# An antibody Fv against a bacterial sulfurtransferase

Target, a bacterial sulfurtransferase: MASIEVGGQTIELDEEGYLIDLGSWTREIGEALAKEEDVELTDEHWNIIDFLREYYEEYQIAPAVRVLTKAVKKRLGKDKGNSKYLYSLFPYGPGKQACKYAGLPKPTGCV

Starting Fv, with heavy (HC) and light (LC) chains each numbered sequentially: VH: QVQLVQSGAEVKKPGASVKVSCKAFGYNFTTSEIHWVRQAPGQGLEWVGWINASSGETNYAQKFQGRVTMTRDTSISTAYMELSRLRSDDTAVYYCARALILFPRFSIWGQGTMVTVSS VL: DIQMTQSPSSVSASVGDRVTIACRASESVDDDLNWYQQRPGKAPQLLIYATDVLKSGVPSRFSGSGSGTDFTLTINSLQPEDFATYYCQQSESSLWTFGGGTKLEIK

A model of the two together, with the target as the first chain:
């Protein structure tokens, strides 16, 4: 069974590194999950993560990548509203990594 | 819990300046815009402007250009609005409100700060 | 600036009534239209965003509709706690603007 130590507590992860207890998520846990994959969460990462978390709260599903890129394009500009920008932040897969660090379920479908 | 807490009521004379603070709790301050909205007694809501909490970029309603300055201190998760050369029709409750940069709606409001401008 | 016009400026209704409030934008705001409720003495609160999406915790008797320039807030089966002022607001442009508000009074 996978786990990670955060703030002196053992946090259980599934075999792909996602939180098992989604309700236990904290920003510190998100940062630790990213660090396990050599990603330091910057303000640019947190823009994406916070969007995903607020979106999930309202819709009970993570947004499709197309929804995410549309939001980025509209708010941060066309040079960032694309998969190249997202892969620069999340090199192993923006949907998977961003949801993982956000403490959300693996991206599986659309509403 | 996510919330915005504003500084207390102010009483000012015409010609003075006022600086209202808005402290954020429970989320990453730098992923948001802090907007300022005022409401004169018995009147509707009036948008004053916004600041990007990360970059410090601002945008002000034309009515306030030259009189308003919005700033922030990311180390204490606090946004500020300063309004100068006050006049009696600046008497209002001033609200701060948060929108996530990628999710633009006022999801969280501060409690409001009454600013009274009187001789 | 995009001008937002609300009508009516006030409405009186009884508990159980259906109330509609209109909001018109001077140019298209797509679906970037939000509604806020402000109870007396309180800060405004988000009610509906993206034209028709209820904020978490908002009762289902509230609904929004419209597109482009013409939008409507509807309250079905009005309750005493719905006594408040309602504002539409566009977030399409970089300069956000509010409608003038609609005061809902319970008979």
């Amino acid at each position: 069974m996978a786990s990670i130590e955060v703030g002196g507590q053992t946090i259980e992860l599934d075999e792909e590194g996602y939180l098992i207890d989604l309700g236990s998520w904290t920003r510190e846990i998100g940062e630790a999950l990213a660090k396990e994959e050599d990603v330091e969460l910057t303000d640019e990462h947190w823009n994406i993560i916070d969007f995903l978390r607020e979106y999930y709260e309202e819709y009970q599903i993570a947004p499709a990548v197309r929804v995410l890129t549309k939001a980025v394009k509209k708010r941060l500009g066309k040079d960032k509203g694309n998969s190249k920008y997202l892969y620069s932040l999340f090199p192993y897969g923006p949907g998977k990594q961003a949801c993982k660090y956000a403490g959300l379920p693996k991206p599986t479908g659309c509403v | 819990q996510v919330q915005l807490v504003q500084s207390g009521a102010e009483v000012k004379k015409p010609g003075a300046s006022v600086k209202v603070s808005c402290k954020a709790f429970g989320y990453n301050f730098t992923t948001s815009e802090i907007h300022w909205v005022r409401q004169a007694p018995g009147q509707g809501l009036e948008w004053v402007g916004w600041i990007n909490a990360s970059s410090g970029e601002t945008n002000y309603a034309q009515k306030f250009q030259g009189r308003v300055t919005m700033t922030r201190d990311t180390s204490i998760s606090t946004a500020y609005m300063e309004l100068s050369r006050l006049r009696s029709d600046d008497t209002a409750v001033y609200y701060c409100a948060r929108a996530l940069i990628l999710f633009p709606r006022f999801s969280i409001w501060g409690q409001g700060t009454m600013v009274t401008v009187s001789s | 600036d995009i001008q937002m016009t609300q009508s009516p400026s006030s409405v009186s209704a009884s508990v159980g009534d259906r109330v509609t409030i209109a909001c018109r934008a001077s140019e298209s705001v797509d679906d970037d239209l939000n509604w806020y409720q402000q109870r007396p003495g309180k800060a405004p609160q988000l009610l509906i965003y993206a034209t028709d999406v209820l904020k978490s915790g908002v009762p289902s008797r509230f609904s929004g509709s419209g597109s482009g320039t013409d939008f409507t807030l509807t309250i079905n089966s009005l309750q005493p706690e719905d006594f408040a002022t309602y504002y539409c607001q566009q977030s399409e442009s970089s300069l956000w603007t509010f409608g003038g508000g609609t005061k809902l009074e319970i008979k």

All structures and binding outcomes here are computational predictions, and none comes from an experiment.

## CDR-H1 and the region around target R27 and D43

Round 1 combines HC N28M, HC I101T and LC S56H. HC N28 rests against target R27, HC I101 has a backbone hydrogen bond to target R75, and LC S56 meets target E58 through packing and a backbone hydrogen bond. Predicted affinity decreases, so the starting design remains the parent sequence, on which the next swaps are made. The variant has no reliable modelled pose, leaving the cause unclear.

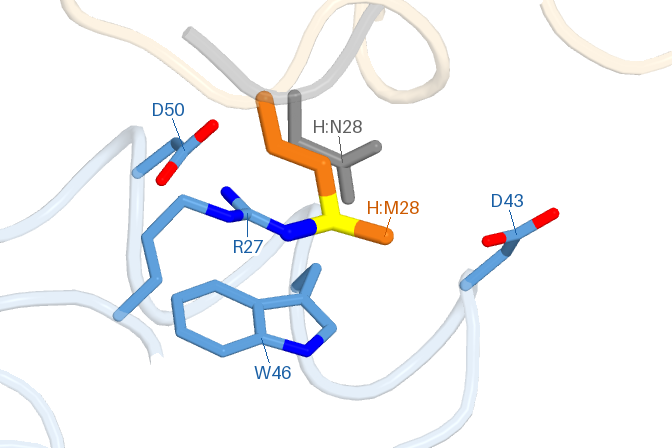
HC N28M near target R27, D43, W46 and D50, with the old side chain gray, the new one orange and target residues blue. The close-ups each come from a single predicted structure, whose polar contacts are dashed; the text counts only contacts that most of the models share.

Round 2 makes one swap, HC T30R, where threonine only grazes target D43. The predicted effect is positive, and the swap is kept. Arginine packs against target D43 and forms a salt bridge with it, probably because its long, positive side chain reaches a carboxylate that threonine could hardly use.

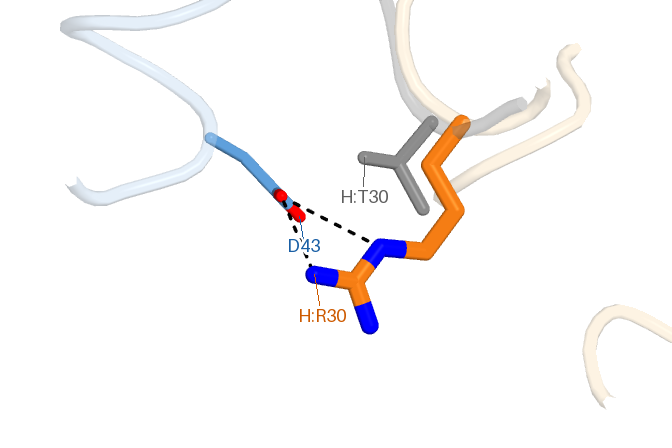
HC T30R beside target D43.

Round 3 tries HC R30T, HC I101T and LC L54E. HC R30 pairs with target D43, HC I101 has its backbone bond to target R75, and LC L54 brushes target E58. The set is predicted to impair binding severely and is dropped. No dependable pose emerges, but losing the arginine plausibly contributes, as may placing a glutamate near target E58.

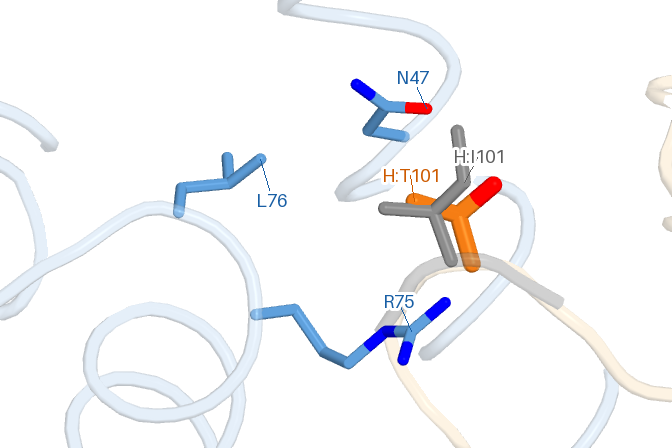
HC I101T with target N47, R75 and L76.

Round 4 introduces HC Y27N, N28R and T31S. HC Y27 has no stable target contact, HC N28 packs and hydrogen-bonds with target R27, and HC T31 lies against target W46 and N47 while hydrogen-bonding to D50. Predicted affinity increases greatly, and this becomes the parent sequence.

HC N27 now makes a backbone hydrogen bond to target R27. HC R28 lies along target D50 and E54 and forms salt bridges with E54 and E57. HC S31 keeps the bond to target D50 and packs against N47 and D50, while LC K55 loses its packing with target E58. The new charge pairs likely outweigh repulsion between HC R28 and nearby target R53, although no swap is isolated here.

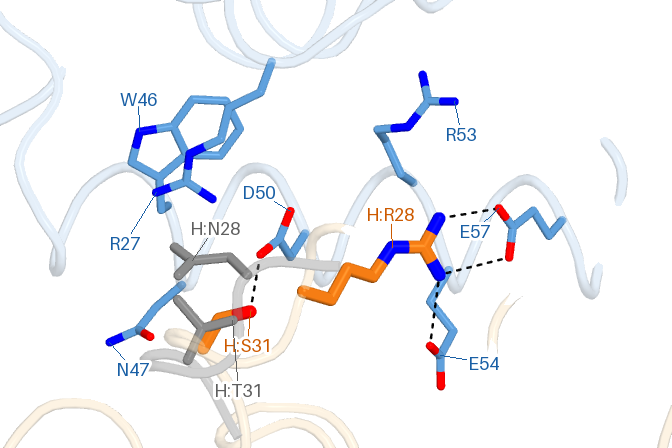
HC N28R and T31S among target R27, N47, D50, R53, E54 and E57.

## CDR-L2 and the region around target E58

Round 5 brings together HC N27I, HC I101E, LC Y49L and LC K55N. HC N27 and I101 make backbone hydrogen bonds to target R27 and R75, respectively. The framework residue LC Y49 contacts target E58 and Y59, hydrogen-bonding to the latter, and LC K55 forms a salt bridge with target E58. The combination is computed to be highly unfavorable and is discarded. Without a trustworthy pose, the cost cannot be assigned.

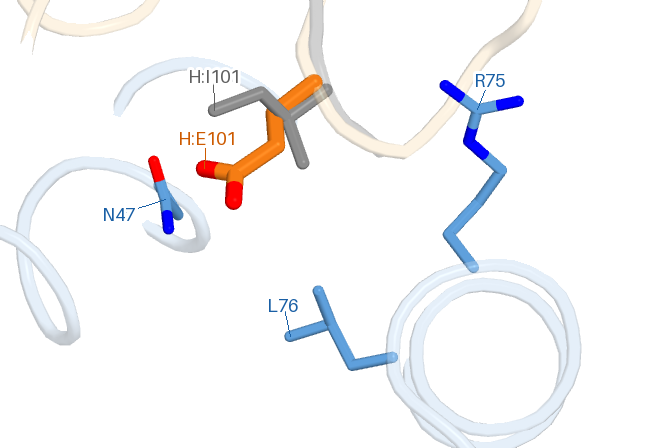
HC I101E overlaid on the parent's pose, with target N47, R75 and L76.

Round 6 tests LC S56R alone, at a serine with a backbone hydrogen bond to target E58. Predicted affinity is essentially unchanged, and the parent sequence stays. Arginine retains that bond and adds packing against target E58, but LC K55 loses its salt bridge there and HC S31 its packing with target N47. Gains and losses may cancel.

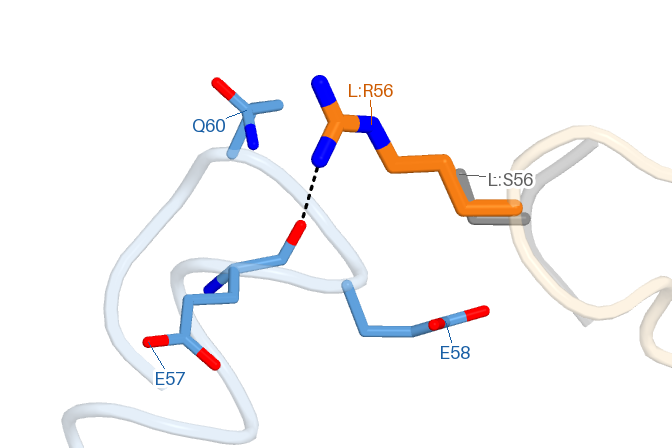
LC S56R with target E57, E58 and Q60.

Round 7 makes HC R28N, S31R and E33D with LC K55R. HC R28 bridges to target E54 and E57, HC S31 contacts target N47 and D50, HC E33 pairs with target R75, and LC K55 with target E58. The predicted effect is strongly negative, and nothing is kept. The complex cannot be modelled with confidence; lost charge pairing at HC 28 and crowding at HC 31 are possible causes.

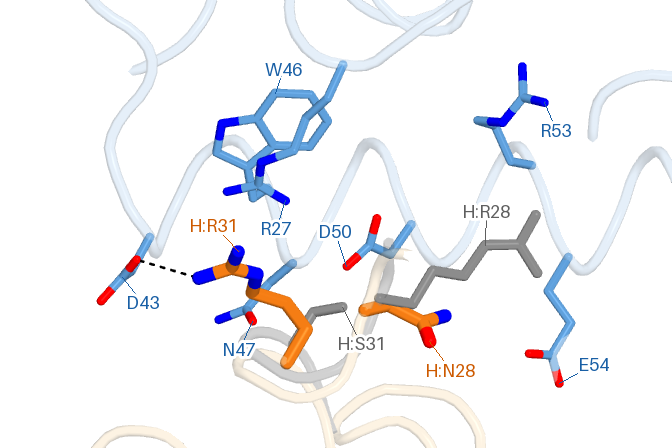
HC S31R and R28N near target W46, N47, D50, R53 and E54.

Round 8 changes the light chain with LC Y49I, T51A, S56R and S91V. LC Y49 contacts target E58 and Y59, LC T51 has no lasting contact, LC S56 has its backbone bond to target E58, and LC S91 skims target R75. These swaps are predicted to improve binding, and all enter the parent sequence.

LC I49 packs against target E58 but gives up Y59. LC R56 keeps the backbone bond and reaches target Q60. LC A51 and V91 gain no contacts, and LC K55 loses its salt bridge. These contacts do not readily explain the gain, and LC S56R alone was neutral.

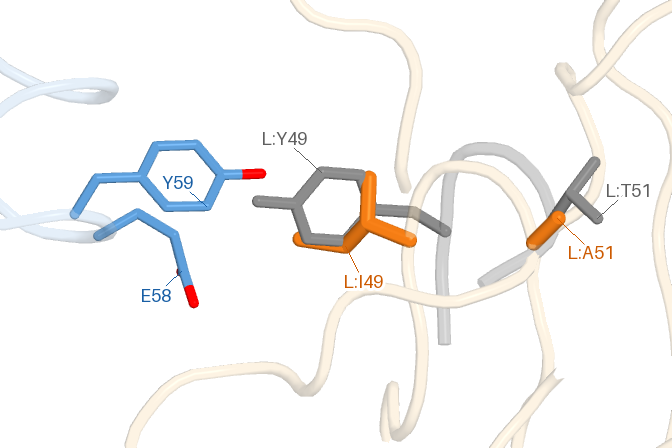
LC Y49I and T51A with target E58 and Y59.

## CDR-H3 and the helix around target E54

Round 9 combines HC S31R, F103S, R105I and S107D. HC S31 sits against target N47 and D50, and HC F103 against target F51, E54 and Y55. HC R105 forms salt bridges with target E54 and E58, while HC S107 just reaches E54. Predicted affinity decreases sharply, and the variant is set aside. It yields no reliable pose, but removing an aromatic ring and a positive charge while adding an acid probably suits this acidic, partly aromatic helix poorly.

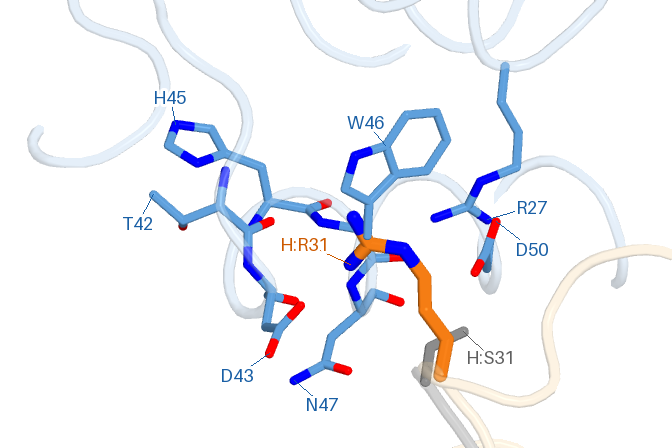
HC S31R overlaid on the parent's pose, near target D43, W46, N47 and D50.

Round 10 applies HC R28N, R30T and F103L with LC R56S. HC R28 pairs with target E54 and E57, HC R30 with target D43, HC F103 covers target F51, E54 and Y55, and LC R56 contacts target E58 and Q60. The result is computed to be very unfavorable, so the parent sequence stands.

HC N28 and T30 make only glancing contacts, HC L103 misses target Y55, and LC S56 misses target Q60. HC R105 also loses its bridge to target E58, and HC S31 its packing with target N47. The lost salt bridges are a likely part of the cost.

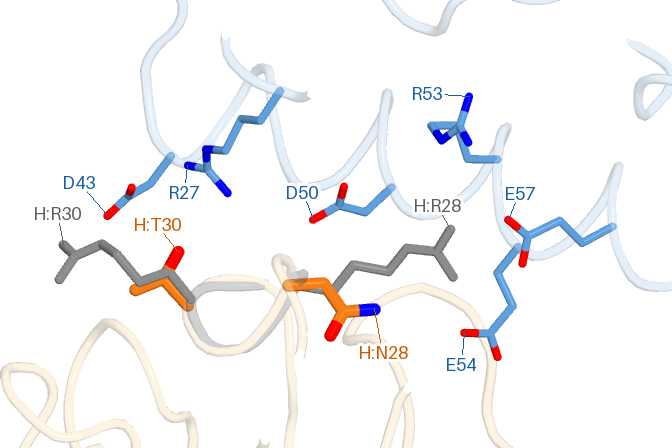
HC R28N and R30T with target R27, D43, D50, E54 and E57.

Round 11 tries HC R28G, E33D and R105G. Each old residue forms salt bridges: HC R28 with target E54 and E57, HC E33 with target R75, and HC R105 with target E54 and E58. The swaps are predicted to impair binding greatly and are not retained. No convincing pose is found. Glycine cannot replace the arginines' charge pairing, and it may also loosen both loops.

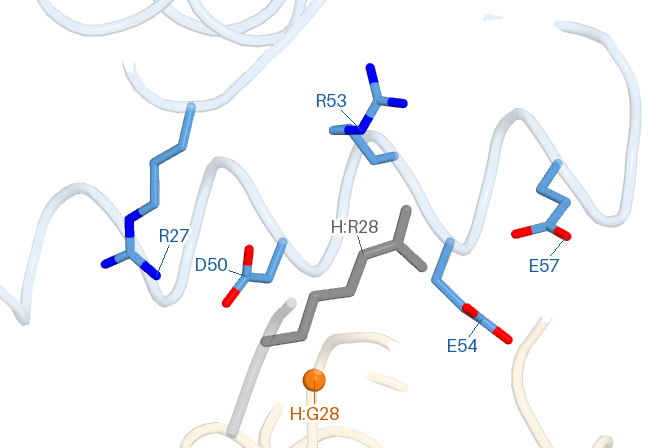
HC R28G near target D50, R53, E54 and E57.

Round 12 makes HC S54N in CDR-H2, where serine hydrogen-bonds to target D43. The predicted effect is neutral, and serine stays. Asparagine trades the bond for packing against target D43, while HC S31 gains a hydrogen bond to the backbone of target W46 and loses its packing with N47. The exchange appears roughly even.

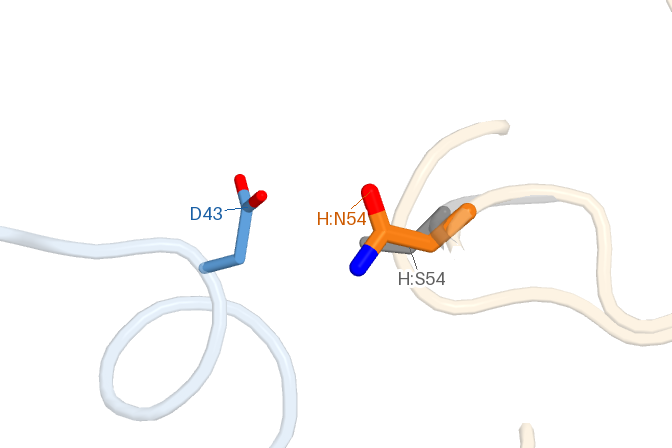
HC S54N beside target D43.

Round 13 introduces HC I101Q, F103H and R105H with LC R56L. HC I101 has its backbone bond to target R75, HC F103 lies on target F51, E54 and Y55, HC R105 pairs with target E54 and E58, and LC R56 meets target E58 and Q60. A large decrease in predicted affinity follows, and the set is dropped. The pose is uncertain, but histidine, more polar than phenylalanine and mostly uncharged, may serve neither role well.

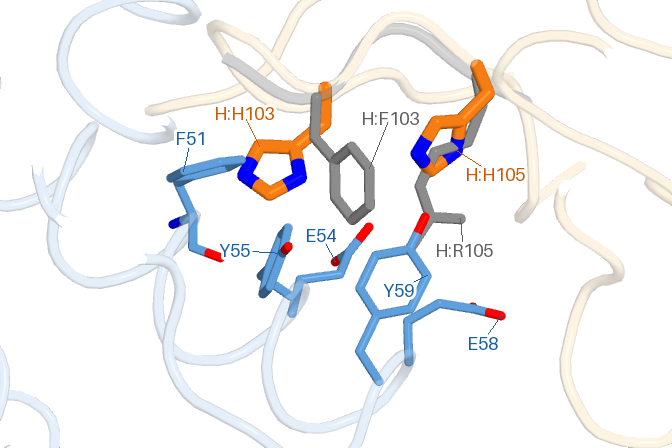
HC F103H and R105H overlaid on the parent's pose, with target F51, E54, Y55, E58 and Y59.

Round 14 isolates HC R105H, replacing the arginine that bridges to target E54 and E58. The predicted effect is strongly negative, and arginine is retained. Although there is no reliable pose to inspect, this swap alone is enough for a large predicted loss. Histidine probably lacks both the reach and the charge to engage those glutamates.

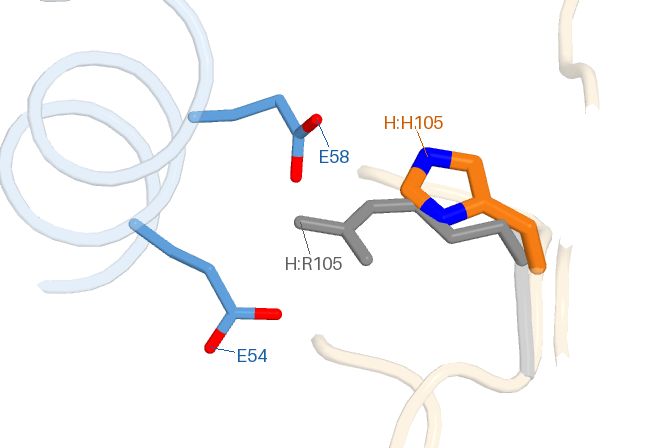
HC R105H overlaid on the parent's pose, with target E54 and E58.

## The flanks at target K74 and D43

Round 15 tests LC E92D in CDR-L3, where glutamate forms a salt bridge with target K74. Predicted affinity holds about level, and the parent sequence is unchanged. Aspartate makes the same bridge, suggesting that the flexible lysine accommodates either acid.

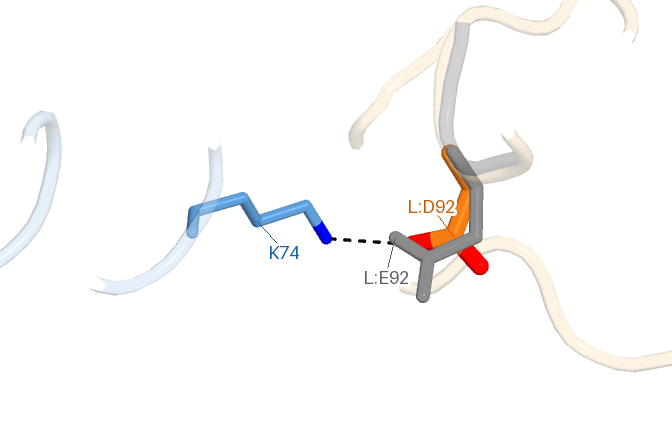
LC E92D beside target K74.

Round 16 combines HC S54N, HC F103L and LC I49Y. HC S54 hydrogen-bonds to target D43, HC F103 contacts target F51, E54 and Y55, and LC I49 rests on target E58. The set is computed to be unfavorable and is not carried forward.

HC N54 keeps the hydrogen bond and LC Y49 bonds to target Y59, but HC L103 misses target Y55. HC R105 loses its salt bridges, HC R30 comes near the like charge of target R27, and HC S31 shifts as in round 12. Both variants with HC F103L lose pairing at HC R105, so the ring may help position that arginine, though this swap is never tested alone.

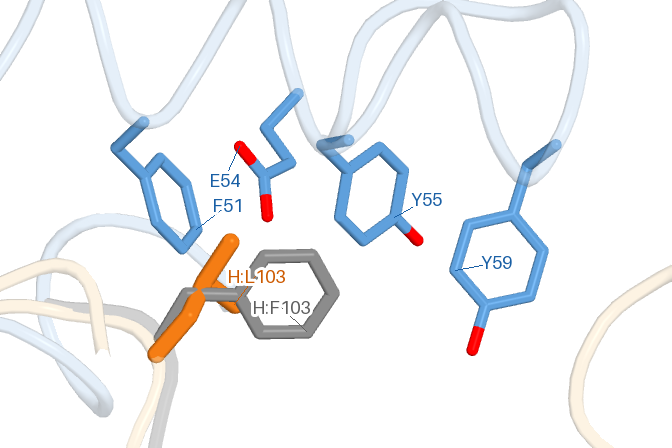
HC F103L with target F51, E54, Y55 and Y59.

Round 17 makes HC N27Y, R28D and I101D with LC W96D. HC N27 leans on target R27, HC R28 pairs with target E54 and E57, HC I101 has its backbone bond to target R75, and LC W96 grazes that same arginine. Predicted affinity decreases steeply, and the swaps are discarded. No pose is dependable, but an aspartate at HC 28 would likely be repelled by target D50, E54 and E57.

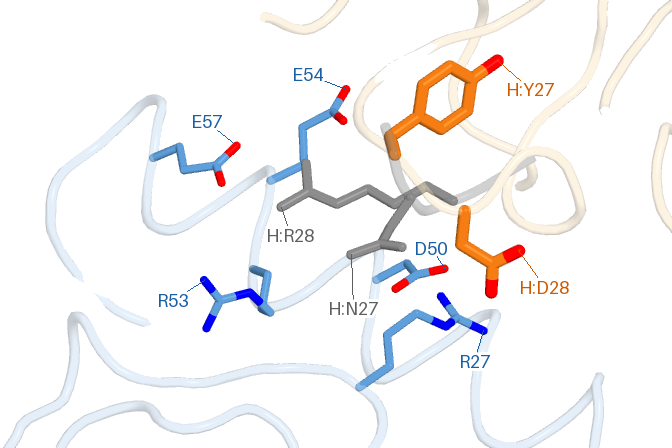
HC R28D and N27Y overlaid on the parent's pose, with target R27, D50, R53, E54 and E57.

Round 18 tries HC S54W at the serine that hydrogen-bonds to target D43. The swap is computed to make little difference and is not kept. Tryptophan both bonds to and packs against target D43, while HC S31 again exchanges packing with target N47 for a bond to the W46 backbone. With serine, asparagine and tryptophan faring alike, this position seems to have room to spare.

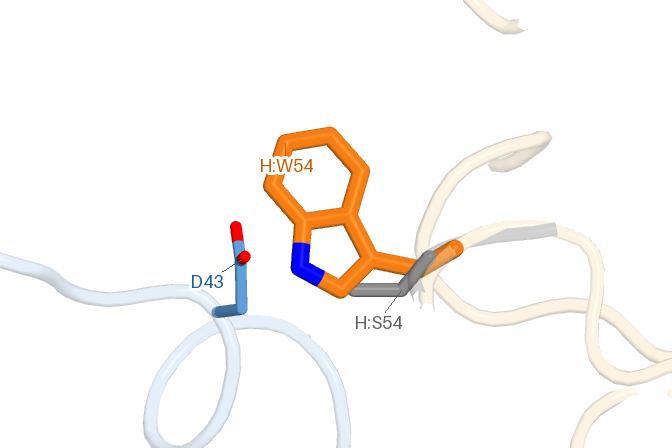
HC S54W beside target D43.

## The whole interface

The best design is the parent sequence from round 8, with predicted affinity far above that of the start. It carries HC Y27N, N28R, T30R and T31S, and LC Y49I, T51A, S56R and S91V.

Final sequence: VH: QVQLVQSGAEVKKPGASVKVSCKAFGNRFRSSEIHWVRQAPGQGLEWVGWINASSGETNYAQKFQGRVTMTRDTSISTAYMELSRLRSDDTAVYYCARALILFPRFSIWGQGTMVTVSS VL: DIQMTQSPSSVSASVGDRVTIACRASESVDDDLNWYQQRPGKAPQLLIIAADVLKRGVPSRFSGSGSGTDFTLTINSLQPEDFATYYCQQVESSLWTFGGGTKLEIK

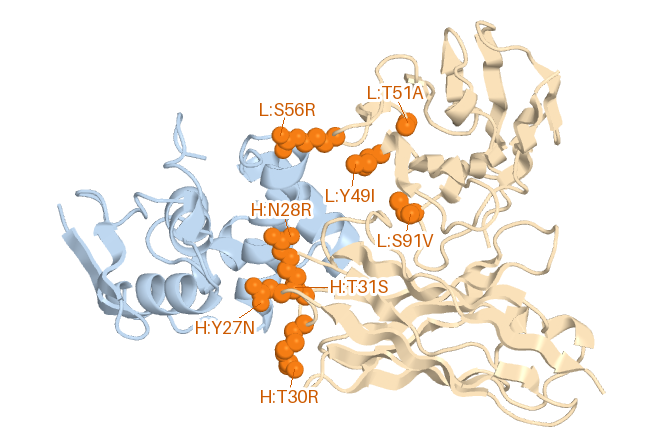
The final complex, with the target pale blue, the binder pale orange and side chains that differ from the start as orange spheres.

The predictions favor long, positive side chains facing the target's acidic helix: arginine at HC 30 for target D43, at HC 28 for target E54 and E57, and at HC 105 for target E54 and E58. Single swaps support HC 30 and 105, whereas the case for HC 28 rests on combinations. Opposite target K74 and R75, the modelled partners are acids: LC D32, LC E92 and HC E33.

Between these charged regions, the favored design has a hydrophobic CDR-H3. HC F103 reaches target F51 and Y55, and HC L102 nestles among target I48, F51, V72 and L76, although neither it nor HC L100 is ever varied. A small hydroxyl side chain at HC 31 bonds to target D50. HC 54 tolerates different sizes, and LC 92 accepts either acid.

The predictions argue against shortening the CDR-H1 and CDR-H3 arginines tested here or removing their charge. Replacing HC I101 or F103, shortening HC E33 and putting arginine at HC 31 also warrant caution, since every variant with such a swap has lower predicted affinity, though always alongside other changes.